A tryptophan in one of the target's strands offers a broad aromatic face, and a binder can lay both a ring and a hydrogen-bonding partner around it. The target is [ribosomal protein bS18]-alanine N-acetyltransferase from Bacillota, an enzyme that acetylates the N-terminal alanine of a ribosomal protein; the sequence shown may be one domain of it.

Target sequence: MLIEALQSEEIETLVQLEHTLMTSPWSKEDFEYELLENPFAHIFVLKKEMEIIGYVDFWVMYEQAQIASIGIKKEEQSQGYGQKLLEFALSYARDAGVNMMSLEVRKSNQKAIALYQKNGFDIQSIRRDYYQDNHEDAYLMTKEMEGKA

The first incumbent was a 78-residue minibinder.

Starting binder sequence: EIDFEKEFIAALIRVVQTAPPKAVEEAAYRVMELYVELYRKYAEGPDALSVEEFRERAEEIIGHQLKYVDLQTRKGGN

Structure prediction before any mutation:
């Protein structure tokens, strides 16, 4: 099991994975922006026997970080891999001096909410009509962190 | 204080001129939180930035936050 930075030639693989996971997946161009044009974004992939089975895209902007996207291949879900990717992002952010991590999650995604709560995220507020596809609300969840100083 | 507030507002105005109004509305809360943090960290004290450096950092953060909201609100599942 290996977590590595995404390479540009692997973007198409990530696009295909997103299409299996999301109702409105990001495009190739969205991932290209994140990898090649966004200096704050960090994209890491989880590999099992050389195959990408999951990813996390998180932003580190000075003392704050945000989880932009996290996904695990359907047949590999519920095996603790989401936890591994989340722990990696938190460790990376802490080593970078981040003091708060945040994210938005669909109110209906109880599994993800439970994962975040187990890792010290709390629901801070509600973003009403947040998602463009079905106007579902999002919870804004935050975790205060102490960086290594 | 007033100079940093003016520069943050100038950065906000510059960045949102071409942004969709919905993206600006949805980003507003995060942008306000970021101003408070940027001011506390970089307007005074040992890590203080010049007013111009503060403006540049504010423009970067505001621009990327608007893109973040666009990416997040279009995404079908998390």
């Amino acid at each position: 099991m290996l977590i590595e930075a995404l390479q540009s030639e692997e973007i198409e693989t990530l696009v295909q994975l997103e299409h299996t996971l999301m109702t409105s997946p990001w495009s190739k161009e969205d991932f290209e922006y994140e990898l090649l044009e966004n200096p704050f974004a960090h994209i890491f992939v989880l590999k099992k026997e050389m195959e990408i089975i999951g990813y996390v895209d998180f932003w580190v902007m000075y003392e704050q970080a945000q989880i932009a996207s996290i996904g695990i291949k359907k047949e590999e879900q519920s095996q603790g891999y989401g936890q591994k990717l989340l722990e990696f992002a938190l460790s990376y952010a802490r080593d970078a001096g981040v003091n708060m991590m945040s994210l938005e999650v669909r109110k209906s995604n109880q599994k993800a909410i439970a994962l975040y709560q187990k890792n010290g995220f709390d629901i801070q507020s509600i973003r009403r009509d947040y998602y463009q596809d079905n106007h579902e609300d999002a919870y804004l969840m935050t975790k205060e962190m102490e960086g290594k100083a | 204080e007033i100079d940093f507030e003016k520069e943050f507002i100038a950065a906000l105005i510059r960045v949102v001129q071409t942004a969709p109004p919905k993206a600006v509305e949805e980003a507003a809360y995060r942008v306000m939180e970021l101003y408070v943090e940027l001011y506390r960290k970089y307007a005074e004290g040992p890590d203080a930035l010049s007013v111009e450096e503060f403006r540049e950092r504010a423009e970067e953060i505001i621009g990327h936050q608007l893109k973040y909201v666009d990416l997040q609100t279009r995404k079908g599942g998390n």

That tryptophan is the target's Trp59. In the starting model, the binder's His64 and Tyr68, both on helix 3, packed against it. Helix 2 lay across the neighbouring strands, and the C-terminal tail ran past the target's Met22, Trp26 and Arg106. All structures here are computer models, and whether each mutation strengthened or weakened binding was likewise computed, never tested by experiment.

Each candidate below was compared with the incumbent, the best design up to that point.

### Candidate 1: Arg57Lys, Gly76Arg, Gly77Ser

On helix 3, the binder's Arg57 packed against the target's Tyr62. In the tail, Gly76 made a backbone hydrogen bond to Arg106, while Gly77 only grazed Met22 and Arg106. Together the mutations were predicted to be harmless, with no real change in rank, and the incumbent stayed. Lys57 found no lasting partner, and the new tail side chains made only glancing contact. Elsewhere, the binder's Arg40 gained a salt bridge with the target's Glu63, so small gains and losses may have cancelled.

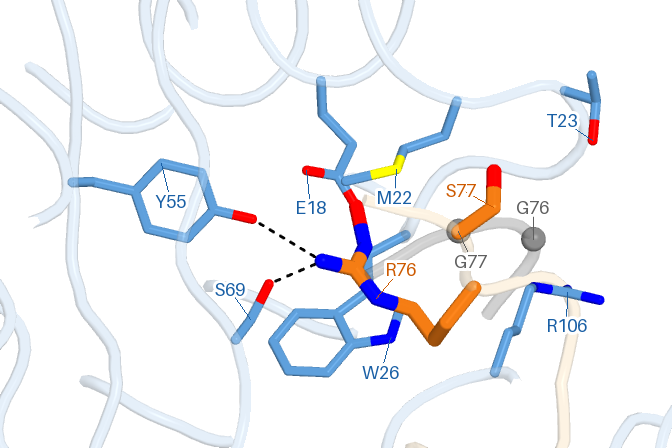
Close-up of Gly76Arg and Gly77Ser, with the old side chains in gray, the new ones in orange and target residues including Met22, Trp26 and Arg106 in blue. Only one of the repeated predictions is pictured each time, with dashes for its possible hydrogen bonds; the text goes by what most predictions agree on, which may be fewer bonds.

### Candidate 2: Glu26Ile, Lys75Ile, Asn78Asp

Glu26, on helix 2, lightly touched the target's Asp129 and Tyr130. Lys75, in the tail, did more: it formed a salt bridge with Glu18, packed against Met22, Trp26 and Ser69, and hydrogen-bonded to Ser69. Asn78 made a backbone hydrogen bond to Asn109. The triple mutant was predicted to bind more weakly, and the incumbent was kept. The model placed this candidate too uncertainly for its new contacts to be read. One plausible cost is that isoleucine has no charge with which to answer Glu18.

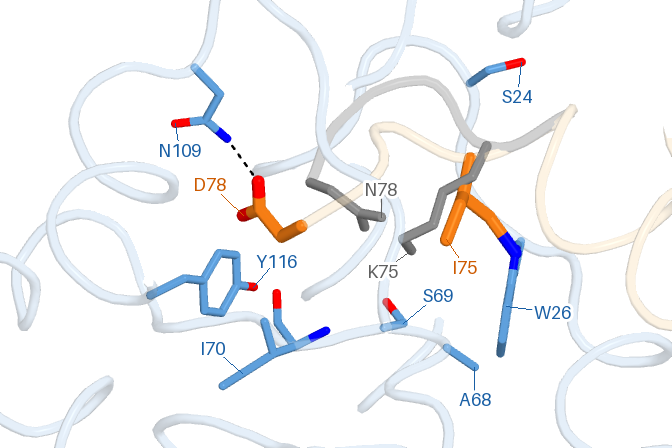
Close-up of Lys75Ile and Asn78Asp beside the target's Trp26, Ser69 and Asn109.

### Candidate 3: Arg57Lys, Ile61Phe, Gln72Asp

Arg57 and Ile61 both packed against the target's Tyr62, and Ile61 also reached Met61. Further along helix 3, Gln72 packed on Ala68 and Tyr130, and its side chain hydrogen-bonded to the backbone of Ala68. This candidate underperformed the incumbent in silico by a wide margin and was dropped. No trustworthy pose emerged, so the loss cannot be assigned to one mutation. Aspartate, shorter than glutamine and charged, may simply have suited the packing at position 72 poorly.

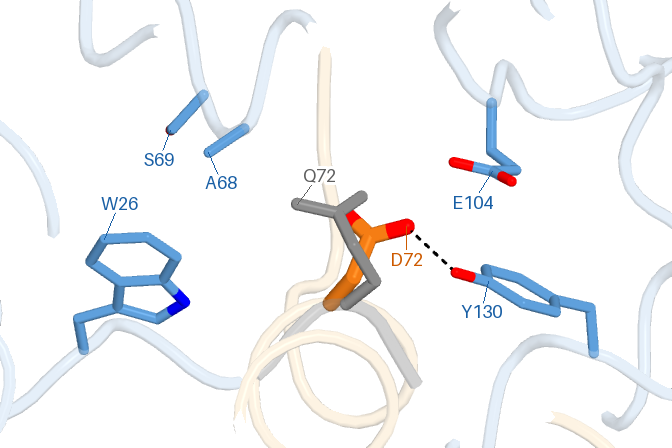
Close-up of Gln72Asp with the target's Ala68, Glu104 and Tyr130.

### Candidate 4: Lys67Leu, Gln72Phe, Lys75Val

Lys67 packed against the target's Tyr33. Gln72 sat on Ala68 and Tyr130, and Lys75 held its salt bridge with Glu18. Predicted affinity was lower, and the incumbent survived again. The modelled placement was once more too unsure to show what the new side chains did. Valine, being uncharged, could not have kept the salt bridge, though the other two mutations may share the blame.

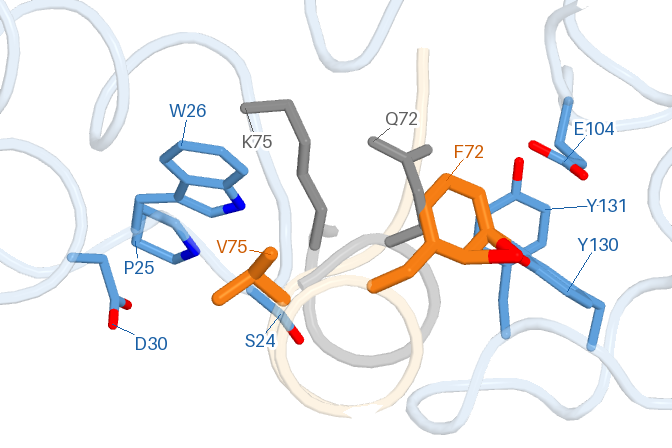
Close-up of Gln72Phe and Lys75Val near the target's Trp26, Glu104 and Tyr130.

### Candidate 5: Gln65Asn

This single mutation shortened a helix 3 side chain that hydrogen-bonded to the target's Gln66. The candidate ranked level with the incumbent, which was retained. Asn65 gave up that hydrogen bond and packed on Met61 instead, a trade that probably came out even.

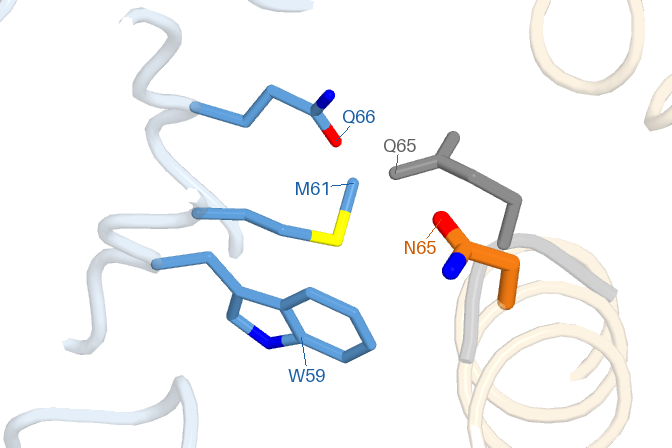
Close-up of Gln65Asn with the target's Trp59, Met61 and Gln66.

### Candidate 6: Glu37Ser

Glu37, on helix 2, packed against the target's Gln64, with the acidic Glu63 next door in sequence. Replacing it with serine was predicted to be helpful, and this candidate became the new incumbent. Ser37 hydrogen-bonded to Gln64 and packed on Tyr62. Nearby on helix 2, Tyr29 now packed on Leu140 and Leu34 on Met61, although Gln72 lost its hydrogen bond to the backbone of Ala68. Taking a negative charge away from Glu63's neighbourhood likely contributed.

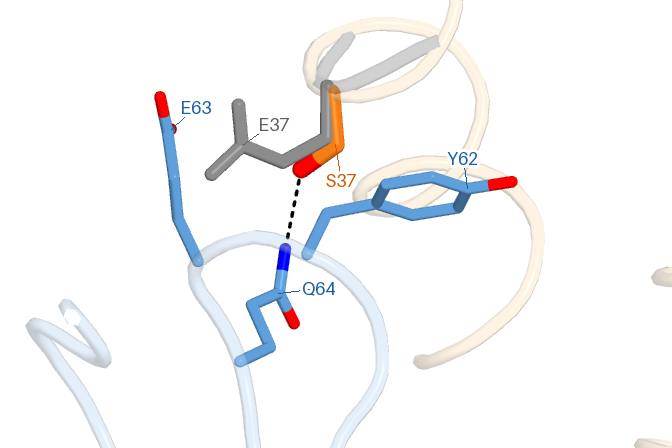
Close-up of Glu37Ser, the old binder laid onto the new pose, with the target's Tyr62, Glu63 and Gln64.

### Candidate 7: Arg14Glu, Ser37Glu, Gln72Met

Arg14, on helix 1, had no lasting contact. Ser37 held Gln64 and Tyr62, and Gln72 packed on Ala68 and Tyr130. The combination ranked lower than the incumbent and was set aside. Glu14 still touched nothing steadily, and Met72 packed on the same two residues as before. Glu37, however, brought a negative charge back close to the target's Glu63, and repulsion there may explain part of the drop.

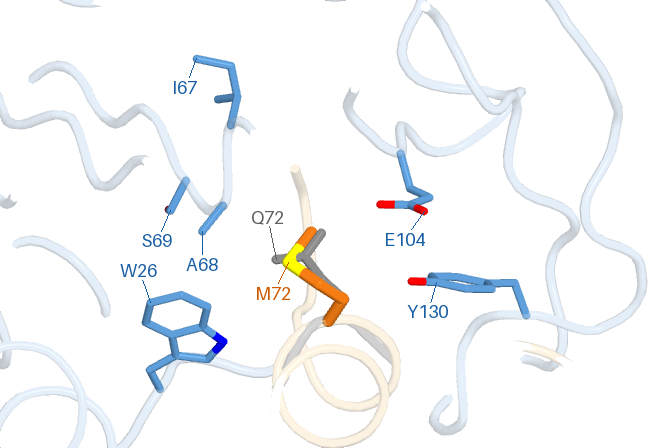
Close-up of Gln72Met with the target's Ala68, Glu104 and Tyr130.

### Candidate 8: Glu26Met, Gly76Asn, Gly77Trp

In this incumbent, Glu26 paired with the target's Arg127 through a salt bridge and a backbone hydrogen bond, and also packed on Tyr130. Gly76 made backbone hydrogen bonds to Ser24 and Arg106, and Gly77 merely brushed Met22 and Arg106. The candidate was predicted to bind more weakly, so the incumbent held. Trp77 did pack on and hydrogen-bond to Gln132, but Met26 kept only the Tyr130 contact and Asn76 lost both backbone bonds. An uncharged methionine cannot pair with Arg127, which is one likely cost among several.

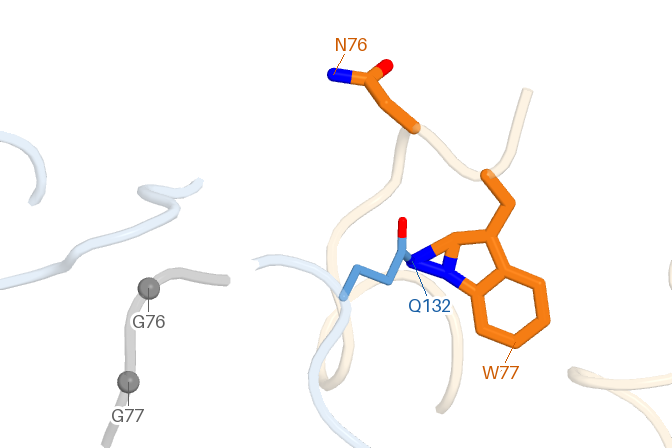
Close-up of Gly76Asn and Gly77Trp, the old binder laid onto the new pose, with the target's Gln132.

### Candidate 9: Tyr29Met, Arg74Asn, Lys75Leu

Tyr29 packed on the target's Leu140, Arg74 formed a salt bridge with Asp30, and Lys75 formed one with Glu18 while packing around Met22 and Trp26. The three mutations together were predicted to be severely harmful, and none was carried forward. The model could not settle on a pose. Two positive charges that had faced acidic residues were gone, a reasonable suspect, though the mutations were not separated.

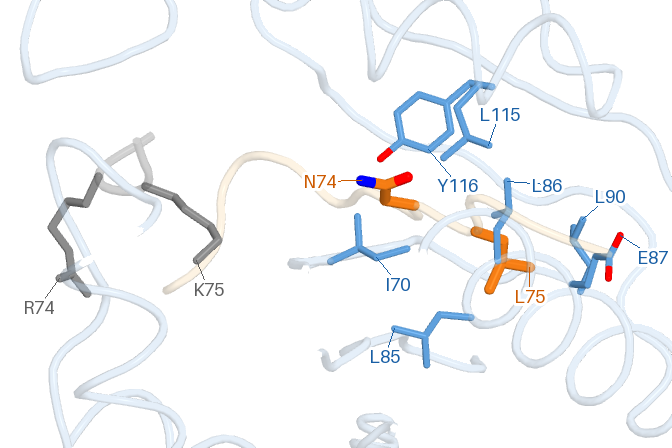
Close-up of Arg74Asn and Lys75Leu, the variant laid onto the earlier design's pose, with target residues including Ile70, Leu86 and Tyr116.

### Candidate 10: Arg40Lys, Gln72Arg, Thr73Val

Arg40 formed a salt bridge with the target's Glu63, and Gln72 packed on Ala68 and Tyr130. Thr73, near the end of helix 3, packed on Tyr130 and Gln132 and hydrogen-bonded to Gln132 through both side chain and backbone. Predicted affinity fell, and the incumbent stayed in place. This happened even though Arg72 gained a salt bridge with Glu104 and a hydrogen bond to Tyr131. Lys40 lost its partner, while Val73 kept its packing and backbone bond but, lacking a polar group, not the side-chain bond. Those losses may have outweighed the gains.

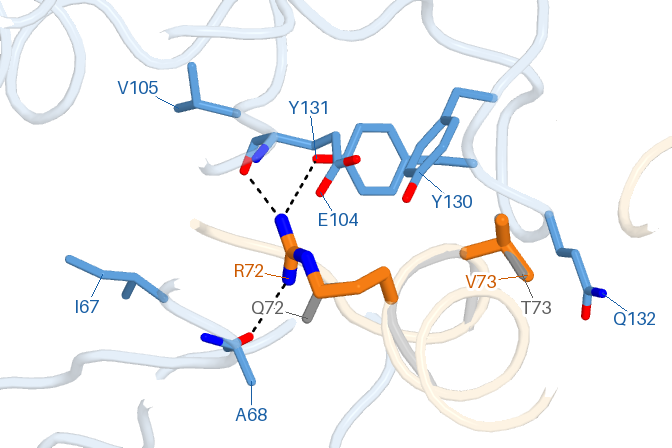
Close-up of Gln72Arg and Thr73Val with the target's Glu104, Tyr130, Tyr131 and Gln132.

### Candidate 11: Leu71Ile

Leu71, on helix 3, packed among the target's Trp26, Asp30, Tyr33 and Glu34, and its backbone hydrogen-bonded to Trp26. The mutation to isoleucine underperformed in silico, leaving the incumbent unchanged. Ile71 packed only on Trp26, and backbone hydrogen bonds from Glu26, Lys75 and Gly76 disappeared as well. The two side chains are equally greasy, so the difference in shape is the likelier cause.

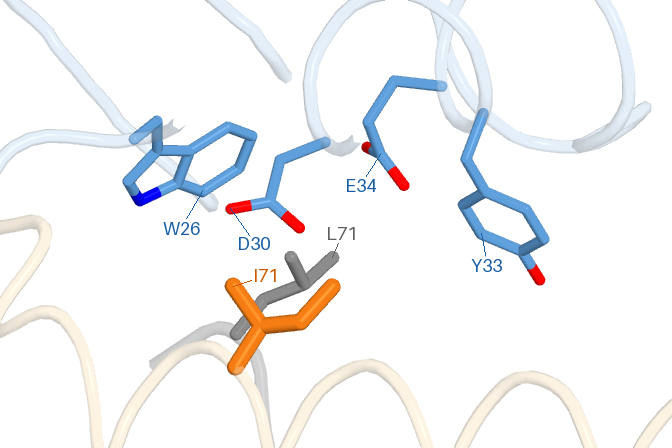
Close-up of Leu71Ile with the target's Trp26, Asp30, Tyr33 and Glu34.

### Candidate 12: Lys41Glu

Lys41, on helix 2, packed against the target's Tyr62. Reversing its charge was predicted to be harmful, and the mutation was discarded. Glu41 sat against Glu63, placing two negative charges together, and Tyr29 lost Leu140. Repulsion is the simplest explanation.

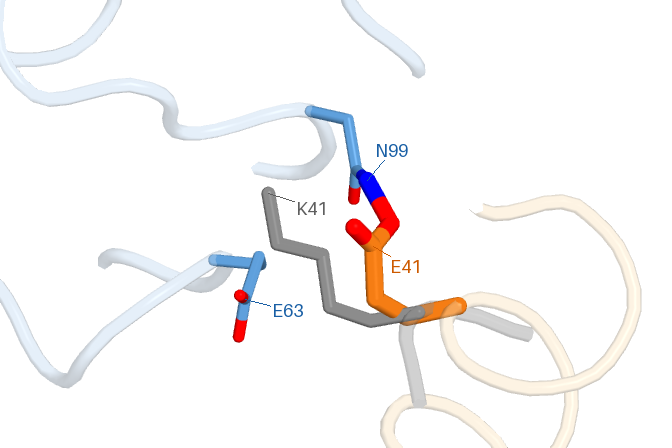
Close-up of Lys41Glu, the old binder laid onto the new pose, with the target's Glu63 and Asn99.

### Candidate 13: Arg30Gln, His64Ile, Lys75Trp

Arg30, on helix 2, formed a salt bridge with the target's Glu104 and hydrogen bonds to Gln66 and Ser102. His64 hydrogen-bonded to Tyr33 and packed among Asn38, Pro39, Phe40 and Trp59, while Lys75 held Glu18. The candidate ranked far below the incumbent and was rejected. Its position on the target was unresolved in the model. None of the replacements can form the salt bridges or the histidine's hydrogen bond, but their separate costs are unknown.

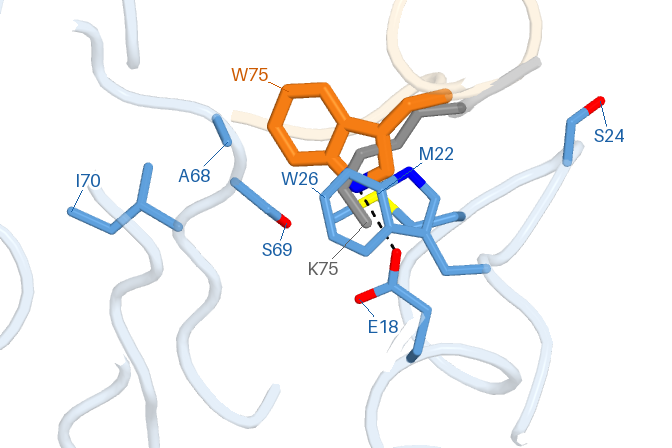
Close-up of Lys75Trp with the target's Glu18, Met22, Trp26 and Ser69.

### Candidate 14: Arg30Lys, His64Gln, Gln72Ile

The same Arg30 and His64 contacts were at stake here, along with Gln72's packing on Ala68 and Tyr130. Weaker binding was predicted, and the incumbent remained. Lys30 kept Glu104 and Ser102 but lost Gln66. Gln64 kept its hydrogen bond to Tyr33 but packed only on Phe40, while Ile72 packed much as glutamine had. Losing the aromatic ring at position 64 probably cost some packing.

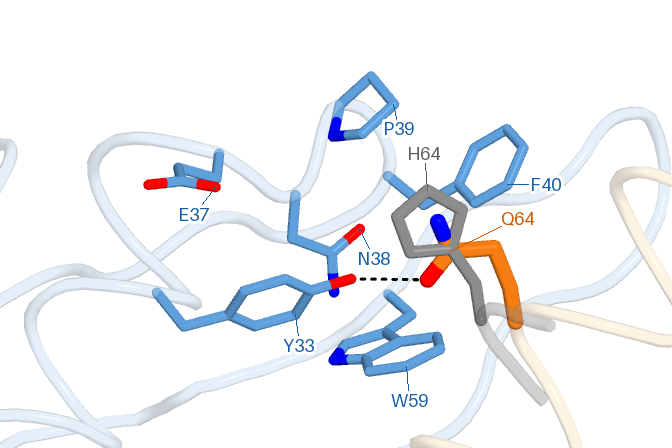
Close-up of His64Gln with the target's Tyr33, Asn38, Phe40 and Trp59.

### Candidate 15: Gln17His, Ala23Glu, Asp70Glu

Gln17 on helix 1 and Ala23 on helix 2 had no steady contact, and Asp70 on helix 3 only skimmed the target's Gln132. The trio outperformed the incumbent in silico and replaced it. Yet none of the new side chains settled on the target. Leu34 gained packing on Gln64, and Arg30 lost its hydrogen bond to Gln66. These contacts do not explain the improvement.

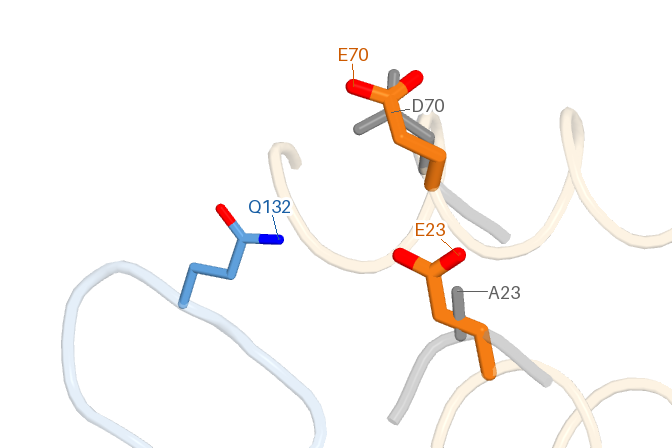
Close-up of Ala23Glu and Asp70Glu with the target's Gln132.

### Candidate 16: Arg40Asp, His64Phe, Gly76Thr

Arg40 packed on and formed a salt bridge with the target's Glu63. His64 hydrogen-bonded to Tyr33 and packed on Asn38, Phe40 and Trp59, and Gly76 made only slight contacts. The candidate ranked lower, so the incumbent was kept. Phe64 packed more widely, adding Tyr33 and Pro39, but could not hydrogen-bond. Asp40 made no steady contact, and Lys75 lost its salt bridge with Glu18. Putting an acid where a base had met Glu63 was probably unfavourable.

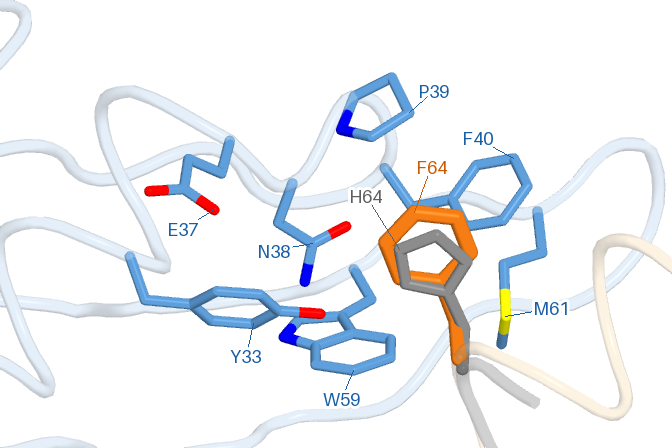
Close-up of His64Phe with the target's Tyr33, Asn38, Phe40 and Trp59.

### Candidate 17: Thr73Val

Here the threonine that packed on the target's Tyr130 and Gln132, and hydrogen-bonded to Gln132, was changed alone. Predicted affinity was lower, and the incumbent kept its threonine. Val73 preserved the packing and the backbone bond but lost the side-chain hydrogen bond, which likely accounts for some of the penalty. Lys75 also lost its salt bridge with Glu18.

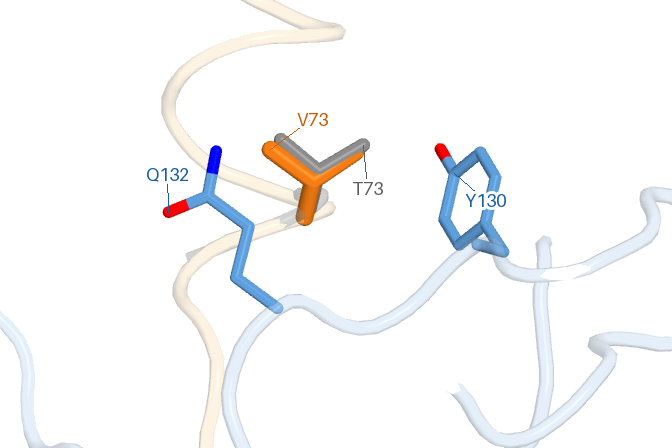
Close-up of Thr73Val with the target's Tyr130 and Gln132.

### Candidate 18: Leu34Lys, Ile61Val, Arg74Lys

Leu34, on helix 2, packed on the target's Met61 and Gln64. Ile61 packed on Met61 and Tyr62, and Arg74 formed a salt bridge with Asp30. This candidate was predicted to bind far more tightly and became the incumbent. The whole pose shifted. Lys34 touched nothing steadily, Val61 packed on Phe40, and Lys74 kept Asp30 while adding a backbone hydrogen bond to Ser24. On helix 1, Glu5 and Lys6 now reached Tyr62, while Tyr29 let go of Leu140. The new helix 1 contacts may underlie the gain, but no single mutation can be credited.

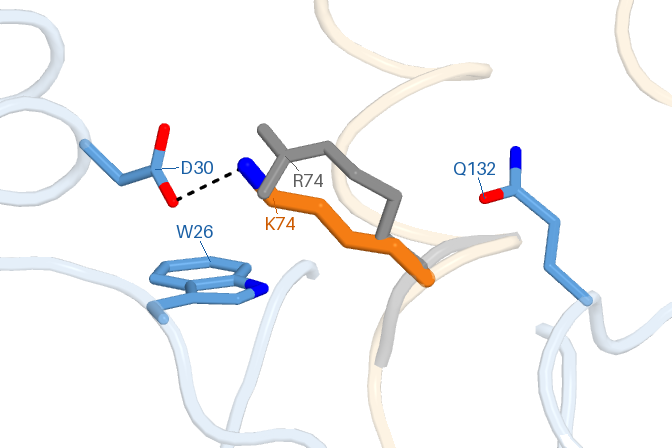
Close-up of Arg74Lys with the target's Trp26, Asp30 and Gln132.

### Candidate 19: Lys74Arg

Lys74 held the target's Asp30 by a salt bridge and Ser24 by a backbone hydrogen bond. Returning it to arginine was predicted to be harmless, with no meaningful gain, so the incumbent stayed. Arg74 kept the salt bridge but lost the Ser24 bond, and two hydrogen bonds from Tyr68 and Leu71 also vanished. Either base can answer Asp30, which probably mattered most.

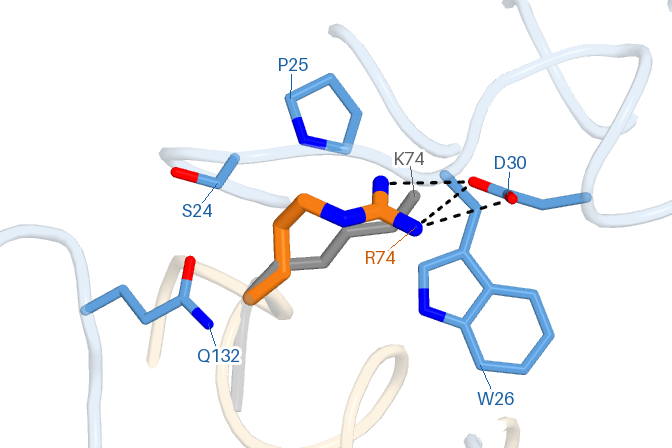
Close-up of Lys74Arg with the target's Ser24, Trp26, Asp30 and Gln132.

### The best design and its lessons

The best design overall was candidate 18, predicted to bind far more tightly than the starting binder. It carried Gln17His, Ala23Glu, Leu34Lys, Glu37Ser, Ile61Val, Asp70Glu and Arg74Lys.

Final binder sequence: EIDFEKEFIAALIRVVHTAPPKEVEEAAYRVMEKYVSLYRKYAEGPDALSVEEFRERAEEVIGHQLKYVELQTKKGGN

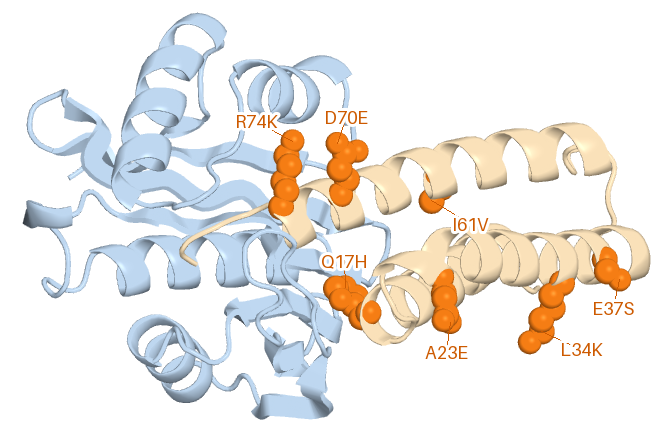
The whole final complex, with the target in pale blue, the binder in pale orange and the side chains that differ from the start as orange spheres.

In its modelled interface, helix 1 had joined helix 3 on the target. Ile9 and Ile13 packed on Met61, Lys6 formed a salt bridge with Glu63, and His17 now hydrogen-bonded to Gln66 and Glu104.

The predictions favor a helix 3 that matches this surface closely. Position 71 wants leucine among Trp26, Asp30 and Glu34, and position 73 wants threonine, which can both pack and hydrogen-bond beside Tyr130 and Gln132; each preference rests on a mutation tested alone. Position 74 wants a positive charge for Asp30, and lysine and arginine served equally well. Position 65 accepted either glutamine or asparagine, at least in the starting pose.

Other lessons are less certain, because the mutations came in groups. Histidine at 64 combines a ring for Phe40 and Trp59 with a hydrogen bond to Tyr33, and every group that replaced it did worse. The same was true of glutamine at 72 and of lysine at 75, where all the replacements tried were hydrophobic.

Above all, avoid placing acids beside Glu63. Glutamate was disfavored at 41 when tested alone, and serine beat it at 37. Small polar or basic side chains are the safer choice there.